The target was the ribonuclease VapC.

Target sequence: MSAKPVSRYRNASGLLAALDSTHPEHEAAQEAIMAAGLLVMSPLLLAELDHVATRELGREAAVSAIDDIRGWMRRGRVSVPEITEGHLGIAQTVRSRYPALDLDLTDVVNVALAADYDTDAILTLDRRNFRAVRPLGHHKAFRVLPDDLPL

Starting minibinder sequence: MSSALERLRELARRVLAALQSGDIELPPSFDSRDSPFNLYQLVFYGHLLVEAERGDEDARRDLERFDRWAERRIRRHPEEVERFLREQLGRF

A model of the two together, with the target as the first chain:
């Protein structure tokens, strides 16, 4: 058994758990998704999900996951917003604020989008970065779901 | 299927119809934690109900998943859900 690899697709981990019925965190991830209002997914997050779902579950599962998201978008459950120059500017400001963290673009775009949608909730199984990063708006800390679900 | 779930399904249909007719709008924020079911969830549920009735198999699968989640929530918060259903069915 090799050492745990450095994760390049950490931002999609919660969605992957919600889509994979065999995942140990499956039920908790689904609860977080069901409890949410609007799910905001950056285009970067979708690219990560496609890659990680293909690798972990196979091509057919990745295709199915994207089709599920399309259905959720059609039903008003998911928004995939445009990522603007302004979003990237904010994201780079956040990245520079935490030089000791290994924040990638997807991480910091999620921070910008959380501010846009006035939410403190981030769905991820990799909680280190989002425990350390402060939200940009009036929220004092991120709720890292599903870990921080009440119950 | 519990009586509360049947009433929740009816509410979801009414909420979806109200949205589609323009009688209501969804709020800009989706961080609603002050009710057992929010408008985004009800609109989604309404869509699943309509689409499953039309034979959409993906909708039927999602409907079964949503039903199970909703039943768990009803069992955990029975008085809060009952109050919510009475209030909201009277509104819609």
């Amino acid at each position: 058994m090799s050492a745990k690899p450095v994760s390049r697709y950490r931002n999609a981990s919660g969605l992957l758990a919600a889509l994979d019925s065999t995942h140990p965190e499956h039920e908790a991830a689904q609860e977080a998704i069901m409890a949410a209002g609007l799910l905001v997914m950056s285009p970067l997050l979708l690219a990560e999900l496609d890659h990680v779902a293909t690798r972990e579950l196979g091509r057919e599962a990745a295709v199915s996951a994207i089709d599920d998201i399309r259905g959720w978008m059609r039903r008003g459950r998911v928004s995939v917003p445009e990522i603007t120059e302004g979003h990237l500017g904010i994201a780079q400001t956040v990245r520079s604020r935490y030089p000791a963290l290994d924040l990638d673009l997807t991480d910091v775009v999620n921070v910008a989008l959380a501010a846009d949608y006035d939410t403190d909730a981030i769905l991820t199984l990799d909680r280190r970065n989002f425990r350390a990063v402060r939200p940009l708006g009036h929220h004092k800390a991120f709720r890292v779901l599903p870990d921080d679900l009440p119950l | 299927m519990s009586s509360a779930l049947e009433r929740l399904r009816e509410l979801a249909r009414r909420v979806l119809a109200a949205l589609q007719s323009g009688d209501i709008e969804l709020p800009p924020s989706f961080d609603s934690r002050d009710s057992p079911f929010n408008l985004y969830q009800l609109v989604f549920y309404g869509h699943l109900l309509v689409e499953a009735e039309r034979g959409d198999e993906d909708a039927r699968r999602d409907l079964e998943r949503f039903d199970r989640w909703a039943e768990r929530r009803i069992r955990r918060h029975p008085e809060e859900v009952e109050r919510f259903l009475r209030e909201q069915l009277g509104r819609f």

All structures and binding changes described here were predicted by computation, not observed in experiments.

The first trial put glutamate in place of the binder's Phe30 and serine in place of Arg65, and the pair was predicted to bind more tightly than the starting design. From its loop, Phe30 had rested against the target's Gly37, Leu38, Val40, Tyr117 and Thr119, whereas the glutamate found no lasting partner. On helix 3, Arg65 had lain against the target's Met34, which the shorter serine only grazed. Both mutations gave up packing, so the contacts did not explain the gain. This variant became the incumbent.

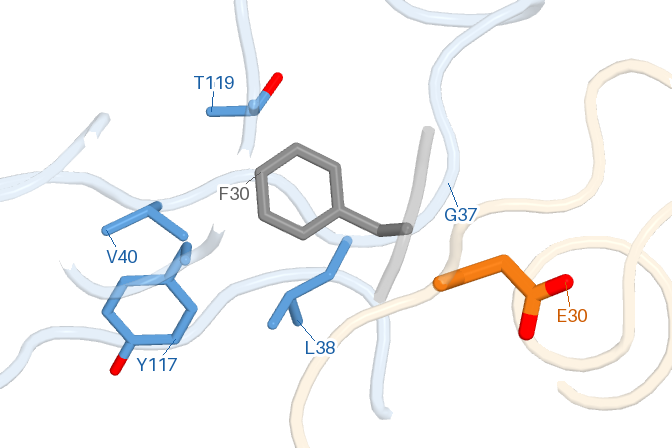
Glutamate (orange) in place of the binder's Phe30 (gray), with the target's Gly37, Leu38, Val40, Tyr117 and Thr119 in blue. Here and below, any dashes link polar atoms that lie close in one sampled model; the description keeps to bonds found in a majority of the models.

Serine in place of Asp58, together with asparagine in place of the new Ser65, scored above the incumbent. Both positions lay on helix 3. Asp58 had made no steady contact, while Ser58 brushed the target's Arg75; Asn65 kept the light touch on the target's Met34 and extended it to Gln30. More happened nearby, where the binder's Arg61 gained a salt bridge to the target's Asp68 and the binder's Asp62 a hydrogen bond to the target's Trp72. The benefit may therefore have come from how the helix settled. Both mutations were carried forward.

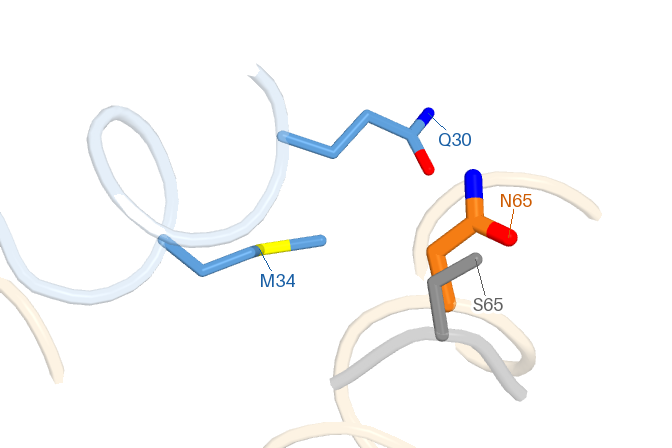
Asparagine in place of Ser65, with the target's Gln30 and Met34.

With isoleucine in place of Ala59 and histidine in place of Arg72, both on helix 3, the predicted effect was negative. Isoleucine, like alanine, only skimmed the target's Arg75, but that arginine lost its packing with the binder's Leu48 and its salt bridge with Asp62. Histidine, shorter and mostly neutral, dropped the bridge from position 72 to the target's Glu31. Either mutation could have been responsible, and new packing of the binder's Phe66 on the target's Met34 did not compensate.

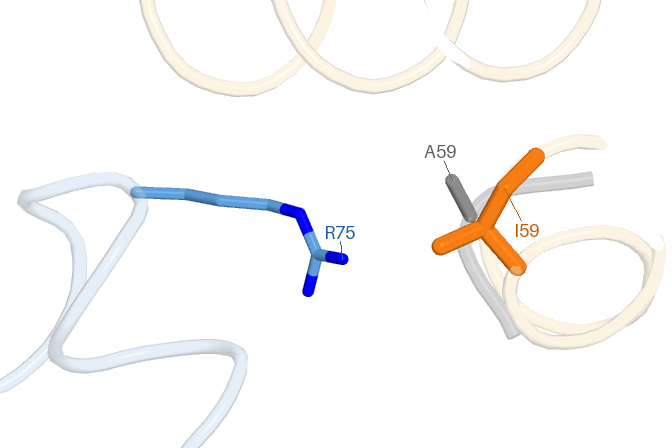
Isoleucine in place of Ala59, beside the target's Arg75.

On helix 2, tyrosine in place of Phe44 and arginine in place of His47 were together expected to hurt. The tyrosine lay against the target's Trp72, Arg75 and Arg77, as phenylalanine had. Arg47 preserved the histidine's packing on Arg75 and added a hydrogen bond to its backbone. The binder's Glu51 and Asp56 also gained contacts with Arg75, although Asp62 lost its hydrogen bond to the target's Trp72. The contacts offered no clear reason for the decline, and the incumbent stayed.

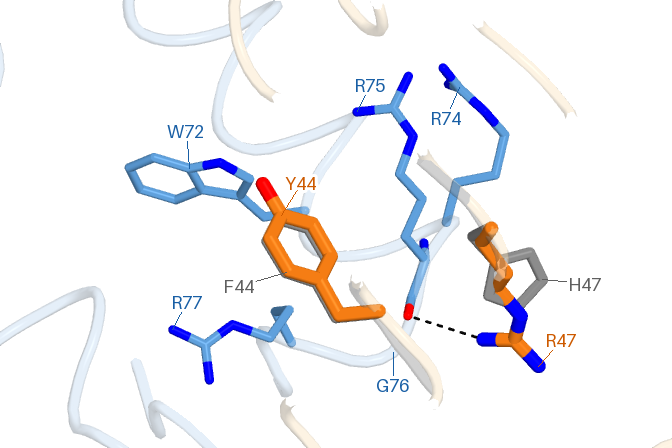
Tyrosine in place of Phe44 and arginine in place of His47, with the target's Trp72 and Arg74 through Arg77.

A variant with histidine in place of Arg33 and leucine in place of Phe44 scored far below the incumbent. It could not be placed reliably on the target, so its contacts were unknown. The loop residue Arg33 had sat near the like charge of the target's Arg143, while Phe44 had fitted against the target's Trp72, Arg75 and Arg77. A flat ring suits tryptophan and arginine neighbours better than a branched chain does, making leucine the likelier culprit, though it was not tested alone.

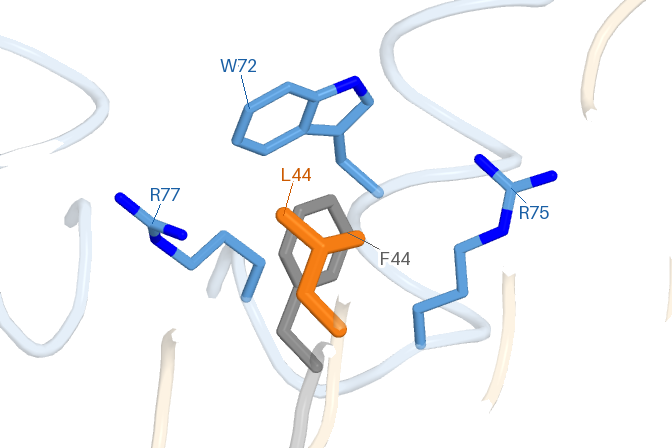
Leucine in place of Phe44, with the target's Trp72, Arg75 and Arg77.

Tyrosine in place of Ala59, on its own, was expected to hurt badly. The alanine had made only glancing contact with the target's Arg75, and with tyrosine no dependable arrangement of the complex emerged. Taken with the isoleucine variant, this suggested that there was little room at position 59.

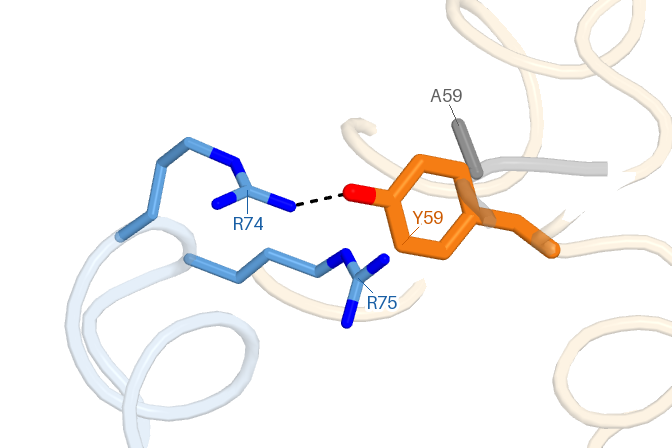
Tyrosine in place of Ala59, with the target's Arg74 and Arg75.

Lysine in place of Arg33 left predicted binding about the same. The arginine had been close to the target's Arg143, whereas lysine, also positive, had no persistent target contact. Easing that apparent repulsion seemed to matter little, and the mutation was not kept.

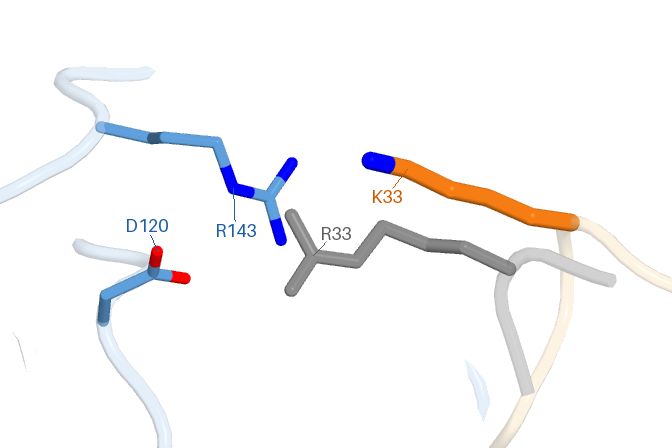
Lysine in place of Arg33, with the target's Asp120 and Arg143.

With glycine in place of Ala59, the design was predicted to bind far more tightly. Glycine still scarcely met the target's Arg75, but contacts shifted along helix 3. The binder's Phe66 settled onto the target's Met34, and its Arg73 took over from Arg72 in the salt bridge to the target's Glu31, while Asp62 lost its hydrogen bond to the target's Trp72. Glycine usually costs a helix some stability, but removing the methyl group may have let this one seat better, consistent with the poor showing of the larger residues. The glycine variant became the incumbent.

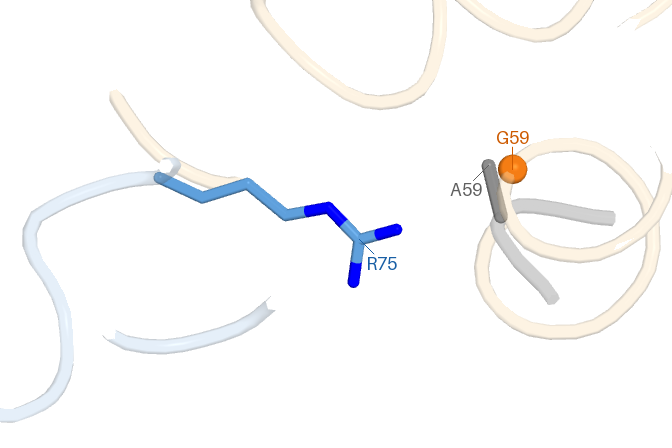
Glycine in place of Ala59, beside the target's Arg75.

The predicted effect of methionine in place of Glu51 and valine in place of Arg72 was strongly negative. From helix 2, Glu51 had formed salt bridges with the target's Arg74 and Arg75, which an uncharged methionine could not reproduce. The binder's Arg72 by now only grazed the target's Glu31. Suspicion therefore fell on the lost carboxylate, although the variant gave no trustworthy complex in which to check.

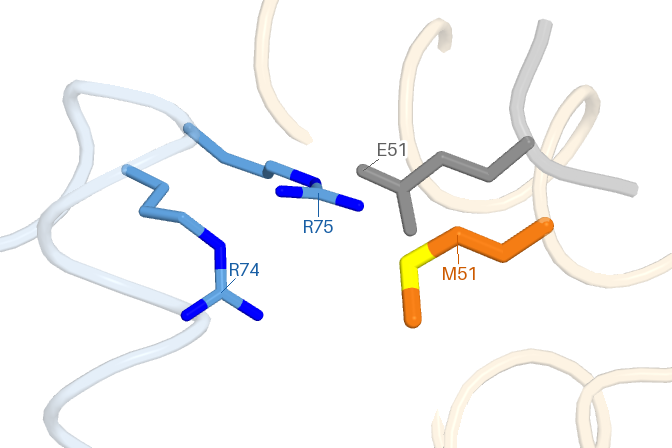
Methionine in place of Glu51, with the target's Arg74 and Arg75.

Next came serine in place of Phe44 and valine in place of Arg61, a combination predicted to bind more weakly. The small serine still reached the target's Arg77 but no longer packed against Trp72 or Arg75. Valine gave up the salt bridge to the target's Asp68, and the binder's Ser58 lost the hydrogen bond it made to Arg75 in the incumbent. The binder's Asp62 and Arg72 regained their earlier partners, the latter at Arg73's expense. The cost could not be divided between the mutations.

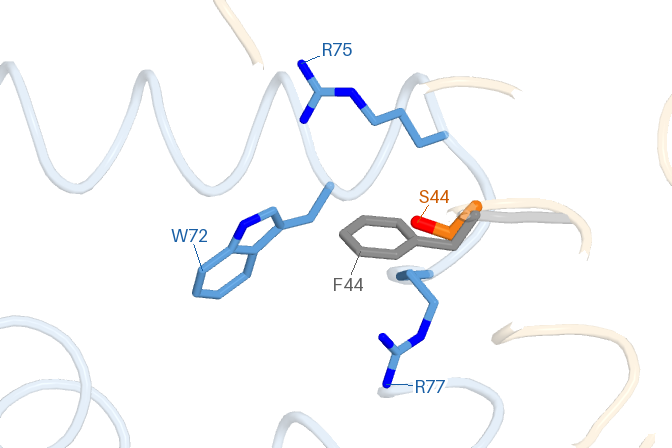
Serine in place of Phe44, with the target's Trp72, Arg75 and Arg77.

Phenylalanine in place of Glu51, as a single mutation, scored far below the incumbent. Its position on the target was left uncertain. Aromatic rings can stack against arginine, but here a ring was apparently no substitute for a negative charge facing the target's Arg74 and Arg75.

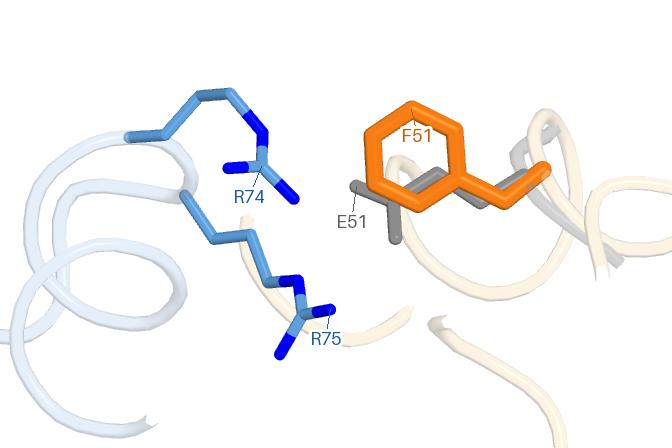
Phenylalanine in place of Glu51, laid onto the incumbent's pose, with the target's Arg74 and Arg75.

Methionine in place of Tyr40 and glutamine in place of Ser58 were expected to hurt greatly. On helix 2, Tyr40 had covered the target's Gly37 and Leu38, while Ser58 had hydrogen-bonded to the target's Arg75. A flexible methionine might have covered that loop poorly, or glutamine might have crowded the spot next to Gly59. With no reliable placement of the variant, both remained guesses.

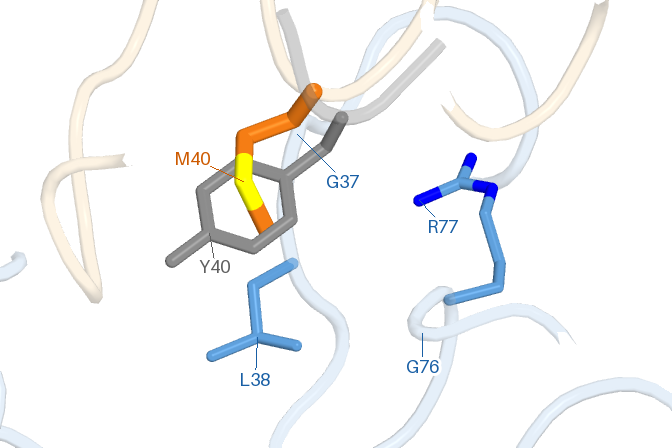
Methionine in place of Tyr40, with the target's Gly37, Leu38, Gly76 and Arg77.

Lysine in place of Arg33 returned alongside arginine in place of Trp69, and this design was predicted to bind much more weakly. On helix 3, Trp69 had lain across the target's Met34 and Ala35 while hydrogen-bonding to Glu31. Arginine instead paired with the target's Glu27 and leaned on Gln30 and Met34, and the binder's Gln41 lost its hydrogen bonds to the target backbone at Ala35 and Ala36. Lys33 stayed near the target's Arg143 but lacked the salt bridge that Arg33 now made with Asp120. Since lysine had been neutral before, albeit in an earlier incumbent, the missing indole was the more probable cause.

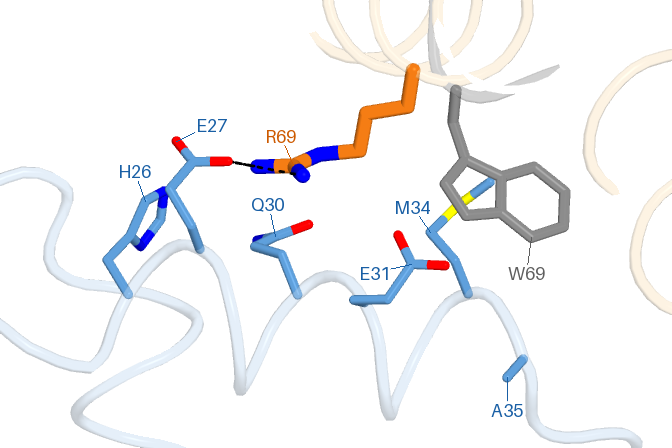
Arginine in place of Trp69, with the target's Glu27, Gln30, Glu31, Met34 and Ala35.

Valine in place of Tyr40, combined with tyrosine in place of Phe44, had a large negative predicted effect. Valine touched the target's Gly37 and Arg77 but let go of Leu38, whereas Tyr44 kept the phenylalanine's partners. The binder's Arg33 lost its bridge to the target's Asp120, and the target's Glu31 passed from Arg73 back to Arg72. Reduced coverage at position 40 was a plausible explanation, but Tyr44 had also appeared in an earlier setback and could not be cleared.

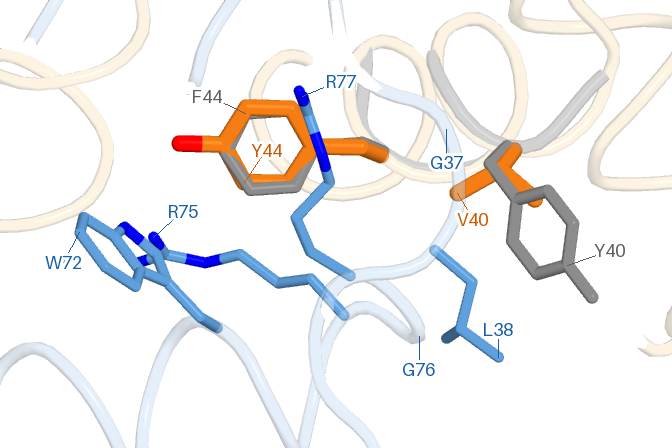
Valine in place of Tyr40 and tyrosine in place of Phe44, with the target's Gly37, Leu38, Trp72, Arg75 and Arg77.

Glutamine in place of Glu51 was expected to hurt severely. The amide still hydrogen-bonded to the target's Arg75, but the salt bridges to Arg74 and Arg75 were gone, as was the bond from the binder's Gln41 to the target's Ala36 backbone. Because glutamine nearly matches glutamate in size and shape, this was the cleanest evidence that the charge itself mattered, and it fitted the methionine and phenylalanine results.

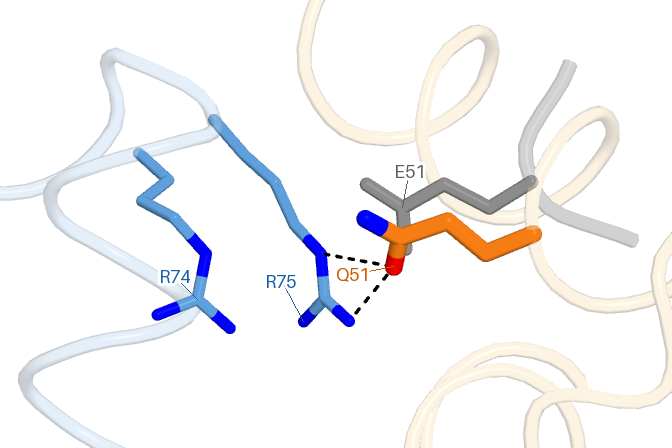
Glutamine in place of Glu51, with the target's Arg74 and Arg75.

The trial with glutamine in place of Tyr40 and methionine in place of Arg73 scored far below the incumbent. Gln40 stayed on the target's Gly37 and found the backbone of Gly76, but lost Leu38. Met73 hardly reached the target's Glu31, which paired with the binder's Arg76 instead. The binder's Arg33, Gln41 and Ser58 also lost their links to the target's Asp120, Ala36 and Arg75, respectively. The new polar contacts apparently could not offset so broad a disturbance.

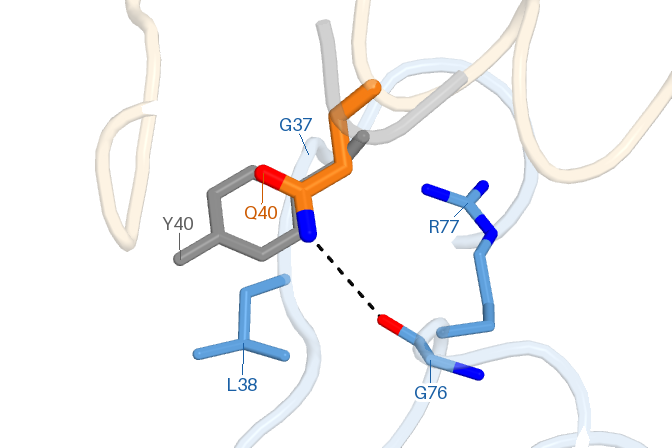
Glutamine in place of Tyr40, with the target's Gly37, Leu38, Gly76 and Arg77.

Tryptophan in place of Asp62 scored about level with the incumbent. The aspartate on helix 3 had formed a salt bridge with the target's Arg75; the indole instead packed against the target's Met34, Asp68 and Trp72 and hydrogen-bonded to Asp68. Elsewhere, the binder's Arg33 and Gln41 released the target's Asp120 and Ala36. Gains and losses seemed to cancel, and Asp62 was retained.

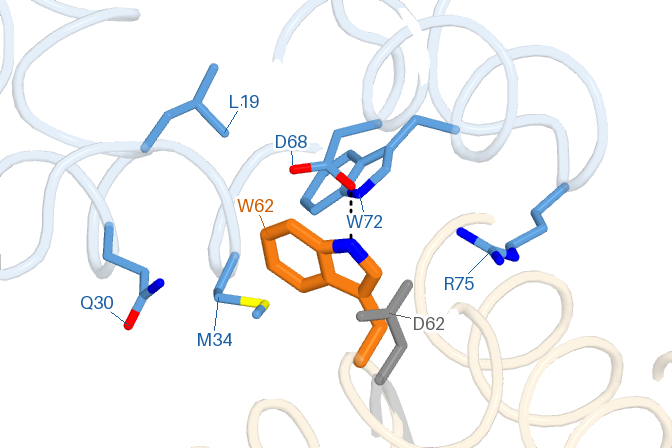
Tryptophan in place of Asp62, with the target's Met34, Asp68, Trp72 and Arg75.

With phenylalanine in place of Tyr40 and aspartate in place of Glu51, the binder was predicted to bind far more weakly. Phenylalanine preserved the packing on the target's Gly37 and Leu38. Aspartate, a methylene shorter than glutamate, held the target's Arg75 but not Arg74. The binder's Ser58 lost its hydrogen bond to Arg75, and new bridges from its Asp56 and Arg72 to the target's Arg75 and Glu31 brought no rescue. Reach at position 51 probably mattered as well as charge, although a role for the tyrosine hydroxyl was not excluded.

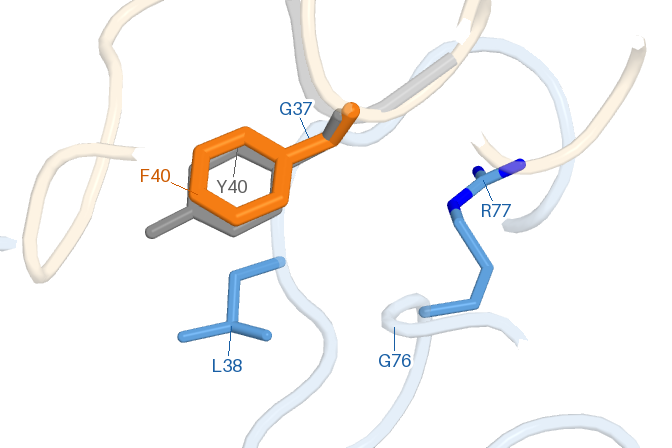
Phenylalanine in place of Tyr40, with the target's Gly37, Leu38, Gly76 and Arg77.

The best design overall was the incumbent established by the glycine trial, predicted to bind far more tightly than the start. It carried glutamate in place of Phe30, serine in place of Asp58, glycine in place of Ala59 and asparagine in place of Arg65.

Final sequence: MSSALERLRELARRVLAALQSGDIELPPSEDSRDSPFNLYQLVFYGHLLVEAERGDESGRRDLENFDRWAERRIRRHPEEVERFLREQLGRF

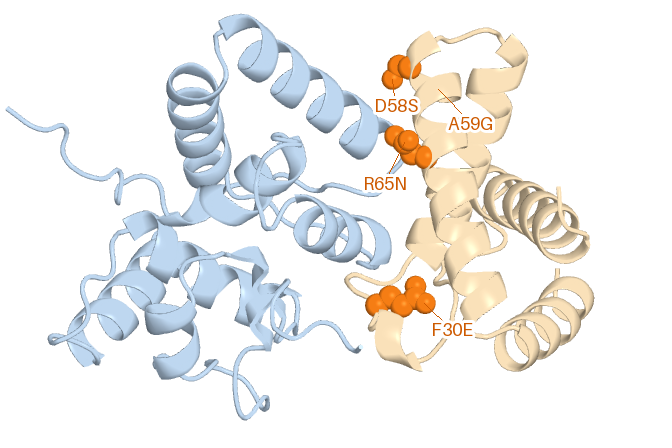
The final complex, with the target in pale blue, the binder in pale orange and the side chains that differ from the start as orange spheres.

The predictions favored a binder that surrounded the target's Arg75, with Phe44, His47 and Leu48 packing against it and Glu51, Ser58 and Asp62 supplying polar partners. The clearest preferences were for glutamate at position 51, charged and long enough to reach the target's Arg74 too, and for glycine at 59. Paired mutations, less decisively, supported keeping the aromatic residues: Tyr40 over the target's Gly37 and Leu38, Phe44 against its Trp72 and neighbouring arginines, and Trp69 on its Met34 and Ala35. Around these, the binder's Phe66 added packing, Gln41 bonded to the target backbone, and Arg33, Arg61 and Arg73 met the target's Asp120, Asp68 and Glu31. Position 62 tolerated tryptophan, and the ring at 30 was dispensable. The changes to avoid, on these predictions, were neutralizing or shortening Glu51, adding bulk at 59, and trading the rings at 40, 44 or 69 for small or flexible side chains.